Engineer: The target is a four helix bundle protein from Bacillaceae: MTIEIDRFRKLNLYKQAIRFTHQVLDWTNENLDEIGRKECVWIRKMAMDIPRSIAKAAAEINVRNKYKKLNRGKEALQKVVPVLKHYGMDDNDLSVELLKLFNGYFGLLNRKKNANRG

The starting binder is a nanobody: EVQLVESGGGVVQPGGSLRLSCAASGSISTIFLMAWYRQAPGKQRELVALIFSGGNTNSADSVKGRFTISRVNAKDTVYLQMNSLRPEDTALYYCYMVRIENDDGSDYWGQGTLVTVSS

Folding the sequences together gives this model.
């Protein structure tokens, strides 16, 4: 696995996480009365945690710590998506793509971890 | 502060059933949602099922039709009924809760209860 492939996947994952977060923020602004102010605060917090966790993982040298940071981002996605669906947000395409990108990158980290210990 | 207490874990044979319970300290009127997550050894923690304060639920595809999350409205307790258990359901199961008060959303985790499915 090359450094360029690793950087490309991290960059795309981050870009898509930022796009997802913007969609959620815009949607909560448009639907504040239906959702409720306090609920939107939590939803926005979860959405922003996704790219934040990716950025923290990018700063991590240790592969196991990088894995943990990325997992926190995936968990934030998994926490918020069912809530968004509950309130009627149509985000299936981007959230599905984002989950695939997370899982693809975890596969890369597992291969790097095994190769470095080999 | 909110505390979550899980119970109901144990050892069970494949095809068996378990019912997990999670009691939350505090008023149920401030609870936005409660959920069960699980983590198998060496794997990532994953969502199993969640329930909103209004009663609507959502479950992971891997457990649909087998696991049911429910809540007793008169109590700060959520349940996970686990039927047709399989060895791959072996995991530490965590209760999770989101409470919304005073313009702040807080999330809380239990310490987990172990479910082992083996012959």
């Amino acid at each position: 696995m090359t450094i360029e492939i690793d950087r490309f996947r991290k960059l795309n994952l981050y870009k898509q996480a930022i796009r997802f977060t913007h969609q959620v923020l815009d949607w909560t602004n448009e639907n504040l009365d239906e959702i409720g102010r306090k609920e939107c605060v939590w939803i926005r917090k979860m959405a922003m945690d996704i790219p934040r966790s990716i950025a923290k993982a990018a700063a991590e040298i240790n592969v196991r710590n990088k894995y943990k940071k990325l997992n926190r981002g995936k968990e934030a996605l998994q926490k918020v998506v069912p809530v968004l669906k509950h309130y009627g947000m149509d985000d299936n395409d981007l959230s599905v793509e984002l989950l695939k990108l997370f899982n693809g990158y975890f596969g890369l980290l597992n291969r790097k971890k095994n190769a470095n210990r080999g | 502060e909110v505390q979550l207490v899980e119970s109901g874990g144990g050892v069970v044979q494949p095809g068996g059933s378990l019912r997990l319970s999670c009691a939350a300290s505090g008023s149920i009127s401030t609870i936005f949602l409660m959920a069960w997550y699980r983590q198998a050894p060496g794997k990532q923690r994953e969502l199993v099922a969640l329930i909103f304060s209004g009663g609507n639920t959502n479950s992971a595809d891997s457990v649909k039709g087998r696991f049911t999350i429910s809540r007793v409205n008169a109590k700060d307790t959520v349940y996970l009924q686990m039927n047709s258990l399989r060895p791959e359901d072996t995991a530490l199961y965590y209760c999770y809760m989101v409470r919304i008060e005073n313009d702040d959303g807080s999330d809380y985790w239990g310490q987990g209860t172990l479910v082992t499915v083996s012959s």

How does it sit?

Analyst: It lies against the target's helices. Numbered sequentially along each chain, without an antibody scheme, binder Phe32, Val98 and Ile100 gather around target Trp42. The CDR2 loop covers target Pro82, Val83 and His86, binder Asp107 pairs with target Lys79, and the framework adds further contacts. Every structure and outcome here is a computed prediction, not a measurement.

Engineer: With that as the baseline, what about mutating binder asparagine 102 to tryptophan and glycine 105 to isoleucine?

Analyst: In CDR3, Asn102 grazes target Lys38, and Gly105 grazes target Trp42 and Lys45. The pair is predicted to be very harmful. No reliable pose emerges, perhaps because the loop cannot accommodate so much bulk.

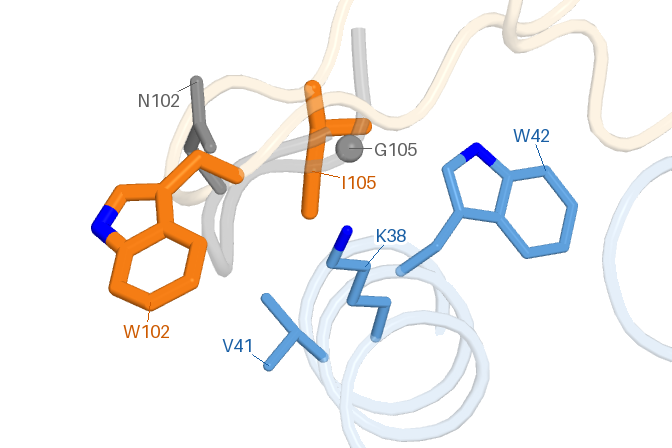
Asparagine 102 to tryptophan and glycine 105 to isoleucine near target Lys38, Val41 and Trp42, with old side chains gray, new ones orange and target residues blue. Each close-up shows one of several predicted models, with close polar atoms joined by dashes; the description keeps to bonds found in a majority of the models.

Engineer: And tyrosine 96 to glutamine with valine 98 to phenylalanine?

Analyst: These CDR3 residues rest on target Lys79 and Trp42, respectively. The candidate is computed to be strongly unfavorable, with no dependable placement. Removing one ring may cost support, while adding another may crowd Trp42.

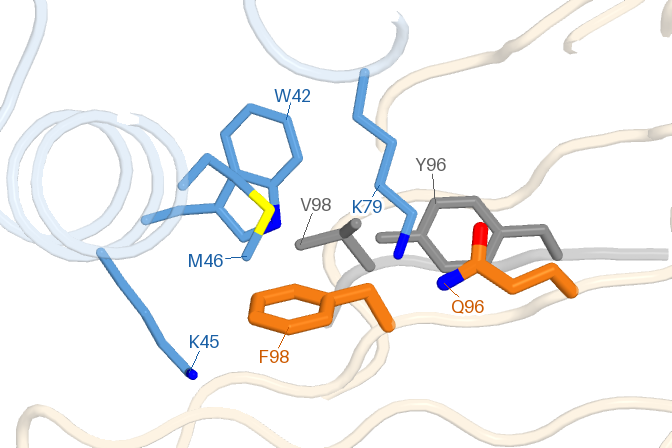
Tyrosine 96 to glutamine and valine 98 to phenylalanine, with target Trp42 and Lys79.

Engineer: Suppose we combine phenylalanine 52 to asparagine, asparagine 102 to glutamate, glycine 105 to phenylalanine and aspartate 107 to tyrosine?

Analyst: Phe52 in CDR2 covers target Val83 and His86, Asn102 and Gly105 make their light contacts, and Asp107 bridges to target Lys79. This is predicted to weaken binding greatly. The pose becomes uncertain, plausibly because hydrophobic packing and a charge pair disappear together.

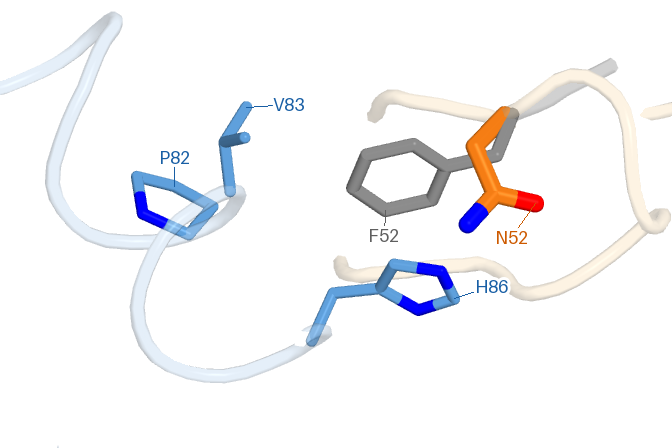
Phenylalanine 52 to asparagine, laid onto the baseline pose beside target Pro82, Val83 and His86.

Engineer: What about threonine 30 to asparagine and leucine 33 to phenylalanine, in CDR1?

Analyst: Thr30 has no lasting contact, and Leu33 only brushes target Trp42 and Val83. The pair is predicted to be helpful and becomes the baseline. Phe33 now packs against both residues, while Asn30 stays unengaged. The larger ring probably fills spare room, although neither mutation is tested alone.

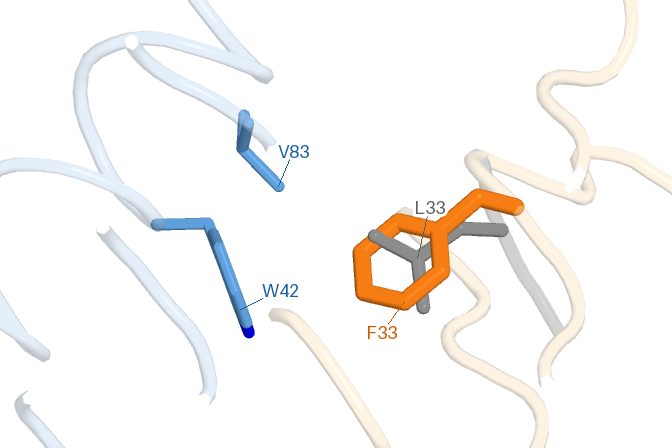
Leucine 33 to phenylalanine, with target Trp42 and Val83.

Engineer: How do valine 98 to isoleucine and asparagine 102 to tyrosine fare?

Analyst: Val98 leans on target Trp42, and Asn102 skims target Lys38. Together the mutations are computed to be highly unfavorable, leaving no trustworthy pose. Both add bulk, so crowding at either site is possible.

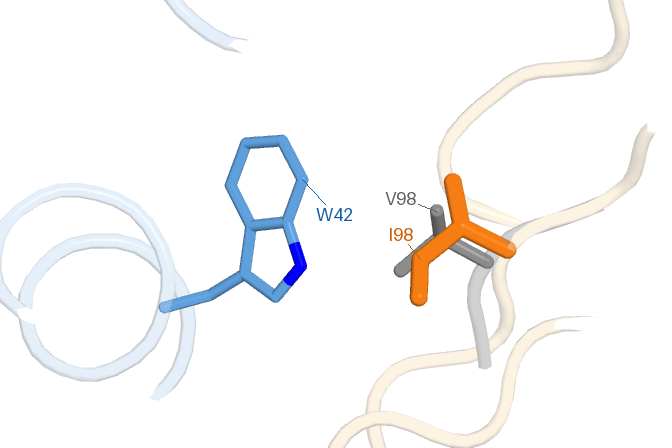
Valine 98 to isoleucine beside target Trp42.

Engineer: And phenylalanine 32 to glutamine with phenylalanine 33 to isoleucine?

Analyst: Both rings contact target Trp42 and Val83, and Phe32 also reaches target Glu39 and Tyr87. Replacing them is predicted to weaken binding sharply. No convincing complex forms, suggesting that this pose depends on aromatic packing from CDR1.

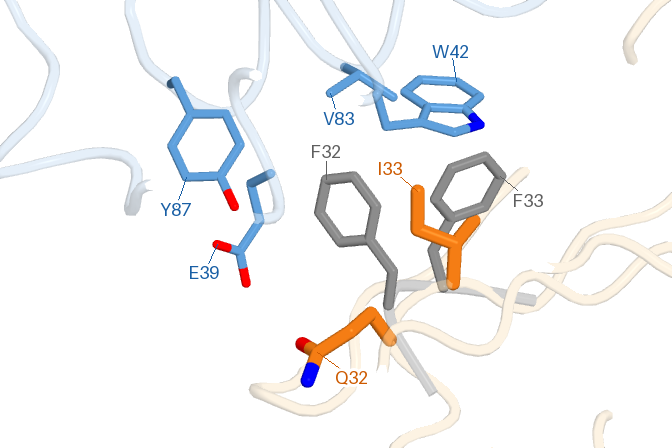
Phenylalanine 32 to glutamine and phenylalanine 33 to isoleucine, overlaid on the baseline pose with target Glu39, Trp42, Val83 and Tyr87.

Engineer: Consider phenylalanine 32 to alanine, phenylalanine 52 to leucine, isoleucine 100 to valine and glutamate 101 to proline.

Analyst: The two rings share target Val83, Ile100 lies against target Lys38, Glu39 and Trp42, and Glu101 has no steady partner. The set is predicted to be very harmful, with no clear placement. Three contacting side chains shrink and proline may distort CDR3, but those effects cannot be separated.

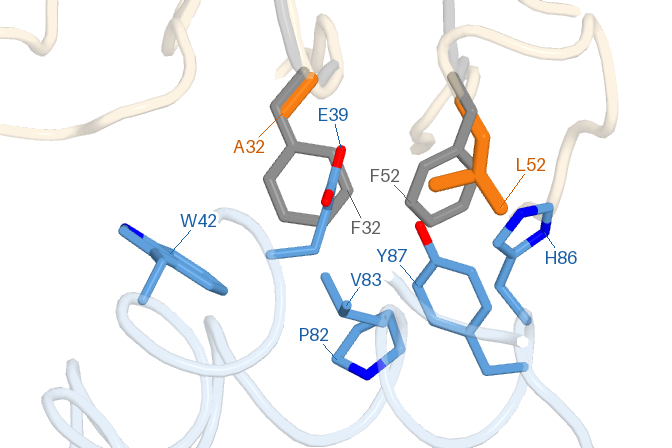
Phenylalanine 32 to alanine and phenylalanine 52 to leucine, overlaid on the baseline pose with target Trp42, Val83 and His86.

Engineer: What happens with phenylalanine 52 to glutamate and aspartate 103 to serine?

Analyst: Phe52 sits on target Val83 and His86, while Asp103 just reaches target Val41. This candidate is computed to be unfavorable. Glu52 keeps His86 but loses Val83, whose hydrophobic side chain probably suits a charge poorly. Ser103 still grazes Val41. Binder Leu50 and Asn58 take over from Asn56 against target His86.

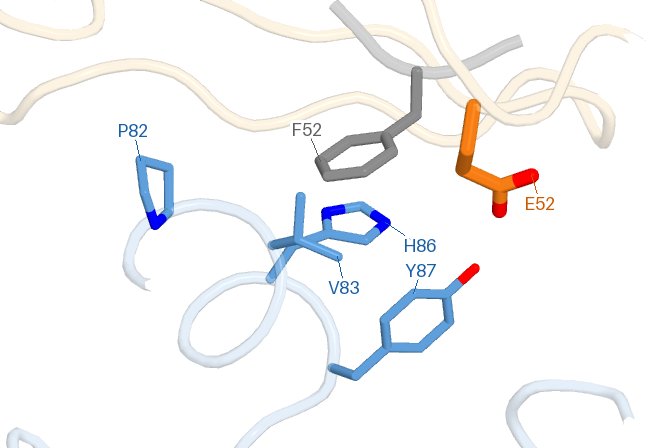
Phenylalanine 52 to glutamate, with target Pro82, Val83, His86 and Tyr87.

Engineer: And phenylalanine 32 to tryptophan, phenylalanine 52 to leucine, isoleucine 100 to proline and aspartate 103 to arginine?

Analyst: Phe32 and Ile100 meet target Glu39 and Trp42, Phe52 covers target Val83 and His86, and Asp103 brushes target Val41. The combination is predicted to weaken binding severely. Without a credible pose, an oversized ring or a loop constrained by proline remains only a possible explanation.

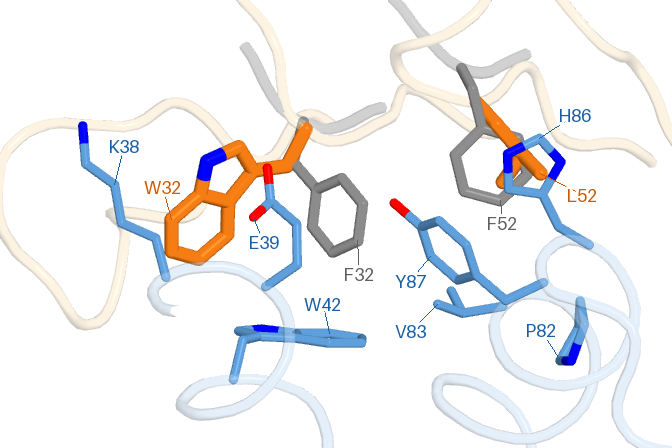
Phenylalanine 32 to tryptophan and phenylalanine 52 to leucine, laid onto the baseline pose near target Glu39, Trp42 and His86.

Engineer: What of phenylalanine 32 to alanine, asparagine 56 to arginine, asparagine 58 to tyrosine and isoleucine 100 to valine?

Analyst: Phe32 and Ile100 pack around target Trp42. In CDR2, Asn56 rests on target His86, and Asn58 skims target Pro82 and Lys85. The result is computed to be strongly unfavorable, and the placement is unresolved. It may thin one patch while crowding the other.

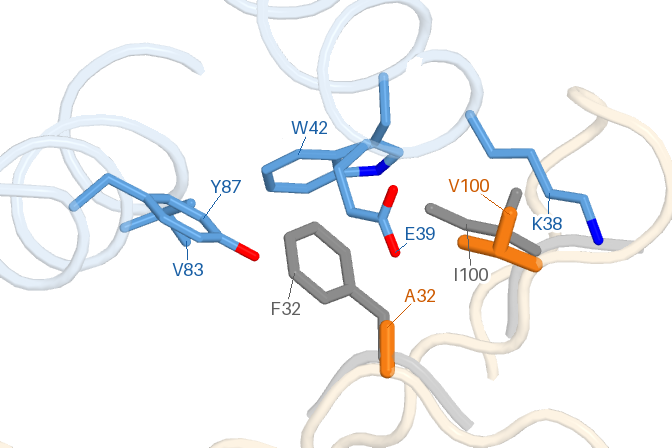
Phenylalanine 32 to alanine and isoleucine 100 to valine, overlaid on the baseline pose with target Lys38, Glu39 and Trp42.

Engineer: How about aspartate 103 to glutamate and aspartate 107 to glutamate?

Analyst: Asp103 grazes target Val41, and Asp107 forms the salt bridge with target Lys79. The pair is predicted to strengthen binding and is carried forward. Glu107 keeps the bridge, while Glu103 lightly contacts target Arg37, Lys38 and Val41. The longer acids may reach these positive charges more comfortably.

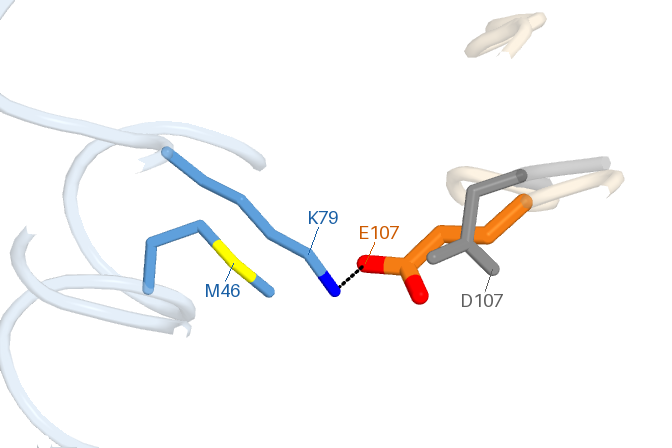
Aspartate 107 to glutamate, with target Met46 and Lys79.

Engineer: And phenylalanine 33 to tryptophan with valine 98 to tyrosine?

Analyst: Both old residues press against target Trp42, and Phe33 also meets target Val83. These mutations are predicted to be very harmful. No reliable pose remains, again suggesting limited room around Trp42.

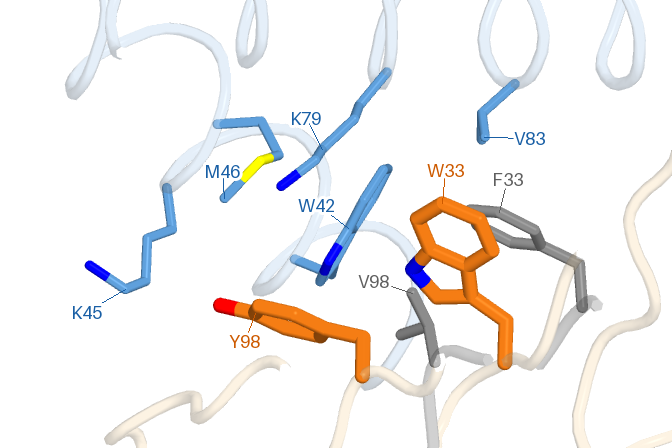
Phenylalanine 33 to tryptophan and valine 98 to tyrosine, with target Trp42, Lys79 and Val83.

Engineer: What follows from phenylalanine 33 to leucine, tyrosine 96 to asparagine and glutamate 103 to serine?

Analyst: Phe33 covers target Trp42 and Val83, Tyr96 lies along target Lys79, and Glu103 brushes target Arg37, Lys38 and Val41. The candidate is predicted to weaken binding. Leu33 and Asn96 hardly reach those partners, and Ser103 grazes only Val41. New packing from binder Gln44 and Asn58 apparently does not compensate.

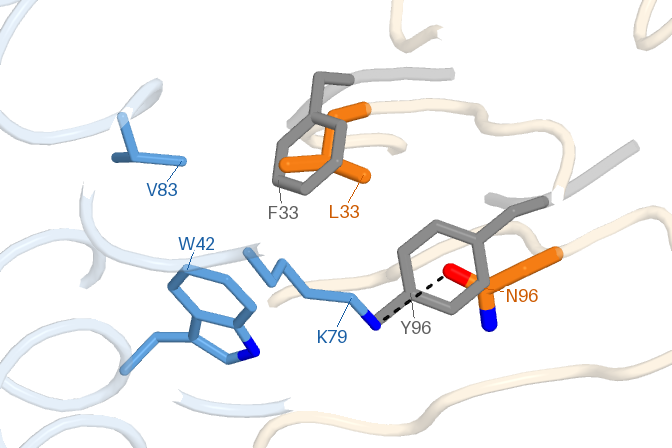
Phenylalanine 33 to leucine and tyrosine 96 to asparagine, with target Trp42, Lys79 and Val83.

Engineer: What about asparagine 56 to serine and glutamate 107 to aspartate?

Analyst: Asn56 touches target His86, and Glu107 pairs with target Lys79. The change is predicted to be harmless but no gain, so the baseline stays. Ser56 hydrogen-bonds to His86, and Asp107 retains the bridge. The two effects could be small or could cancel.

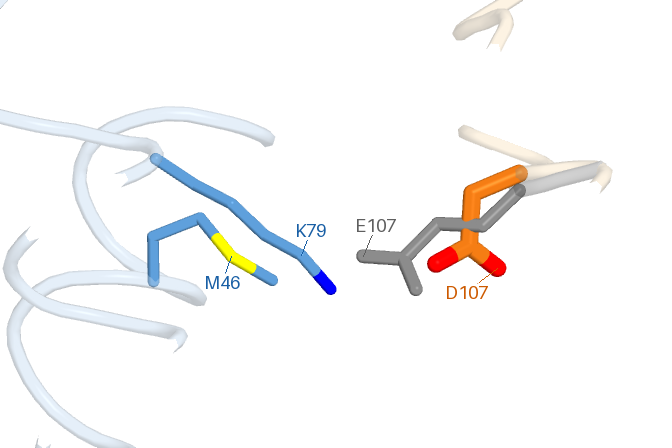
Glutamate 107 to aspartate, with target Met46 and Lys79.

Engineer: And phenylalanine 52 to histidine with isoleucine 100 to valine?

Analyst: Phe52 contacts target Val83 and His86, and Ile100 contacts target Lys38, Glu39 and Trp42. This pair is computed to be highly unfavorable. His52 hydrogen-bonds to target His86 and Tyr87 but leaves Val83, while Val100 loses Trp42. The new polar bonds may not repay the lost hydrophobic packing.

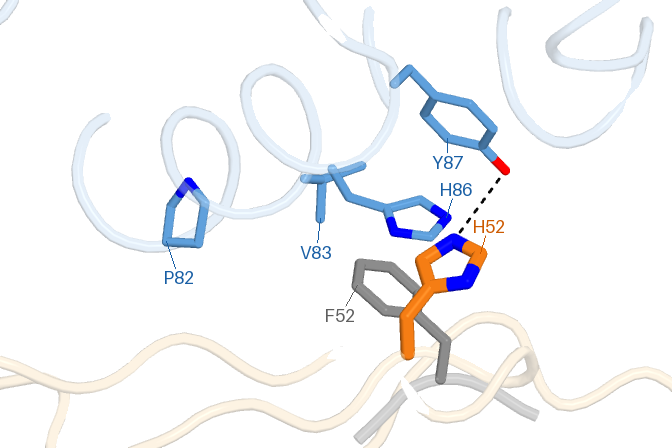
Phenylalanine 52 to histidine, with target Val83, His86 and Tyr87.

Engineer: Suppose we take asparagine 56 to serine, asparagine 58 to serine and isoleucine 100 to valine?

Analyst: Asn56 meets target His86, Asn58 skims target Pro82 and Lys85, and Ile100 spans target Lys38, Glu39 and Trp42. The candidate is computed to be favorable and becomes the baseline. Ser56 hydrogen-bonds to His86, Ser58 has no steady contact, and Val100 again loses Trp42. The contacts do not fully explain the gain, but tolerance of Val100 here casts suspicion on His52 in the previous candidate.

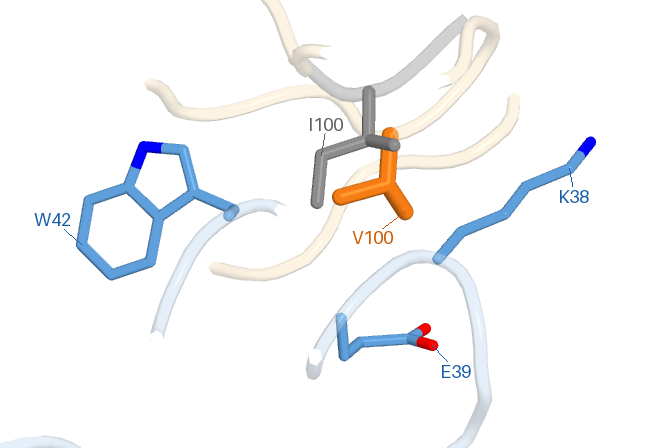
Isoleucine 100 to valine, with target Lys38, Glu39 and Trp42.

Engineer: What about phenylalanine 32 to alanine, phenylalanine 52 to methionine, valine 98 to alanine and glycine 105 to valine?

Analyst: Phe32 contacts target Glu39, Trp42, Ile43, Val83 and Tyr87, and Phe52 covers target Val83 and His86. Val98 rests on target Trp42, while Gly105 grazes it and target Lys45. The set is predicted to strengthen binding and is kept.

The pose shifts. Ala32 meets target Lys38, Met52 lies against target Glu39, His86 and Tyr87, Ala98 retains Trp42, and Val105 packs against target Val41, Trp42 and Lys45. Binder Ser53 gains a hydrogen bond to target Glu39, binder Leu50 moves from target Pro82 to Val83 and His86, and binder Glu101 loses a backbone hydrogen bond to target Lys38. The alanines may let the nanobody reseat, although no single mutation can take the credit.

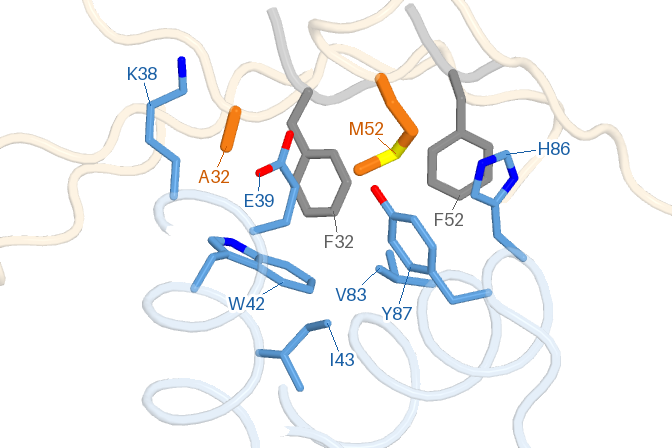
Phenylalanine 32 to alanine and phenylalanine 52 to methionine, with target Lys38, Glu39, Trp42, His86 and Tyr87.

Engineer: Which design comes out best overall?

Analyst: That candidate, which has a confidently modelled interface and is computed to be far more favorable than the start: EVQLVESGGGVVQPGGSLRLSCAASGSISNIAFMAWYRQAPGKQRELVALIMSGGSTSSADSVKGRFTISRVNAKDTVYLQMNSLRPEDTALYYCYMARVENEDVSEYWGQGTLVTVSS

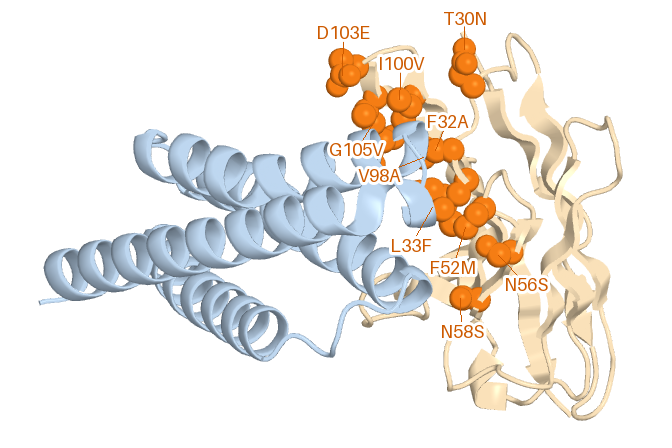
The final complex, with the target pale blue, the binder pale orange and side chains that differ from the start as orange spheres.

Engineer: What does this target want from a binder?

Analyst: The predictions favor closely fitted hydrophobic packing around target Trp42, with rings at binder positions 33 and 96 and compact side chains at 98, 100 and 105. Around target His86, they favor hydrophobic binder Leu50 and Met52 beside small hydrogen-bonding serines at 56 and 58. An acid at binder 107 pairs with target Lys79, while binder Gln44, Leu47 and Ser53 engage target Gln78, Pro82 and Glu39, respectively.

They disfavor combinations that enlarge binder 98, put large rings at 102, place asparagine, glutamate or histidine at 52, or replace Phe33 or Tyr96. Because the mutations come in groups, these preferences depend on context: binder Ala32 appears in strongly unfavorable candidates, yet belongs in the best one, where its neighbors and the pose change with it.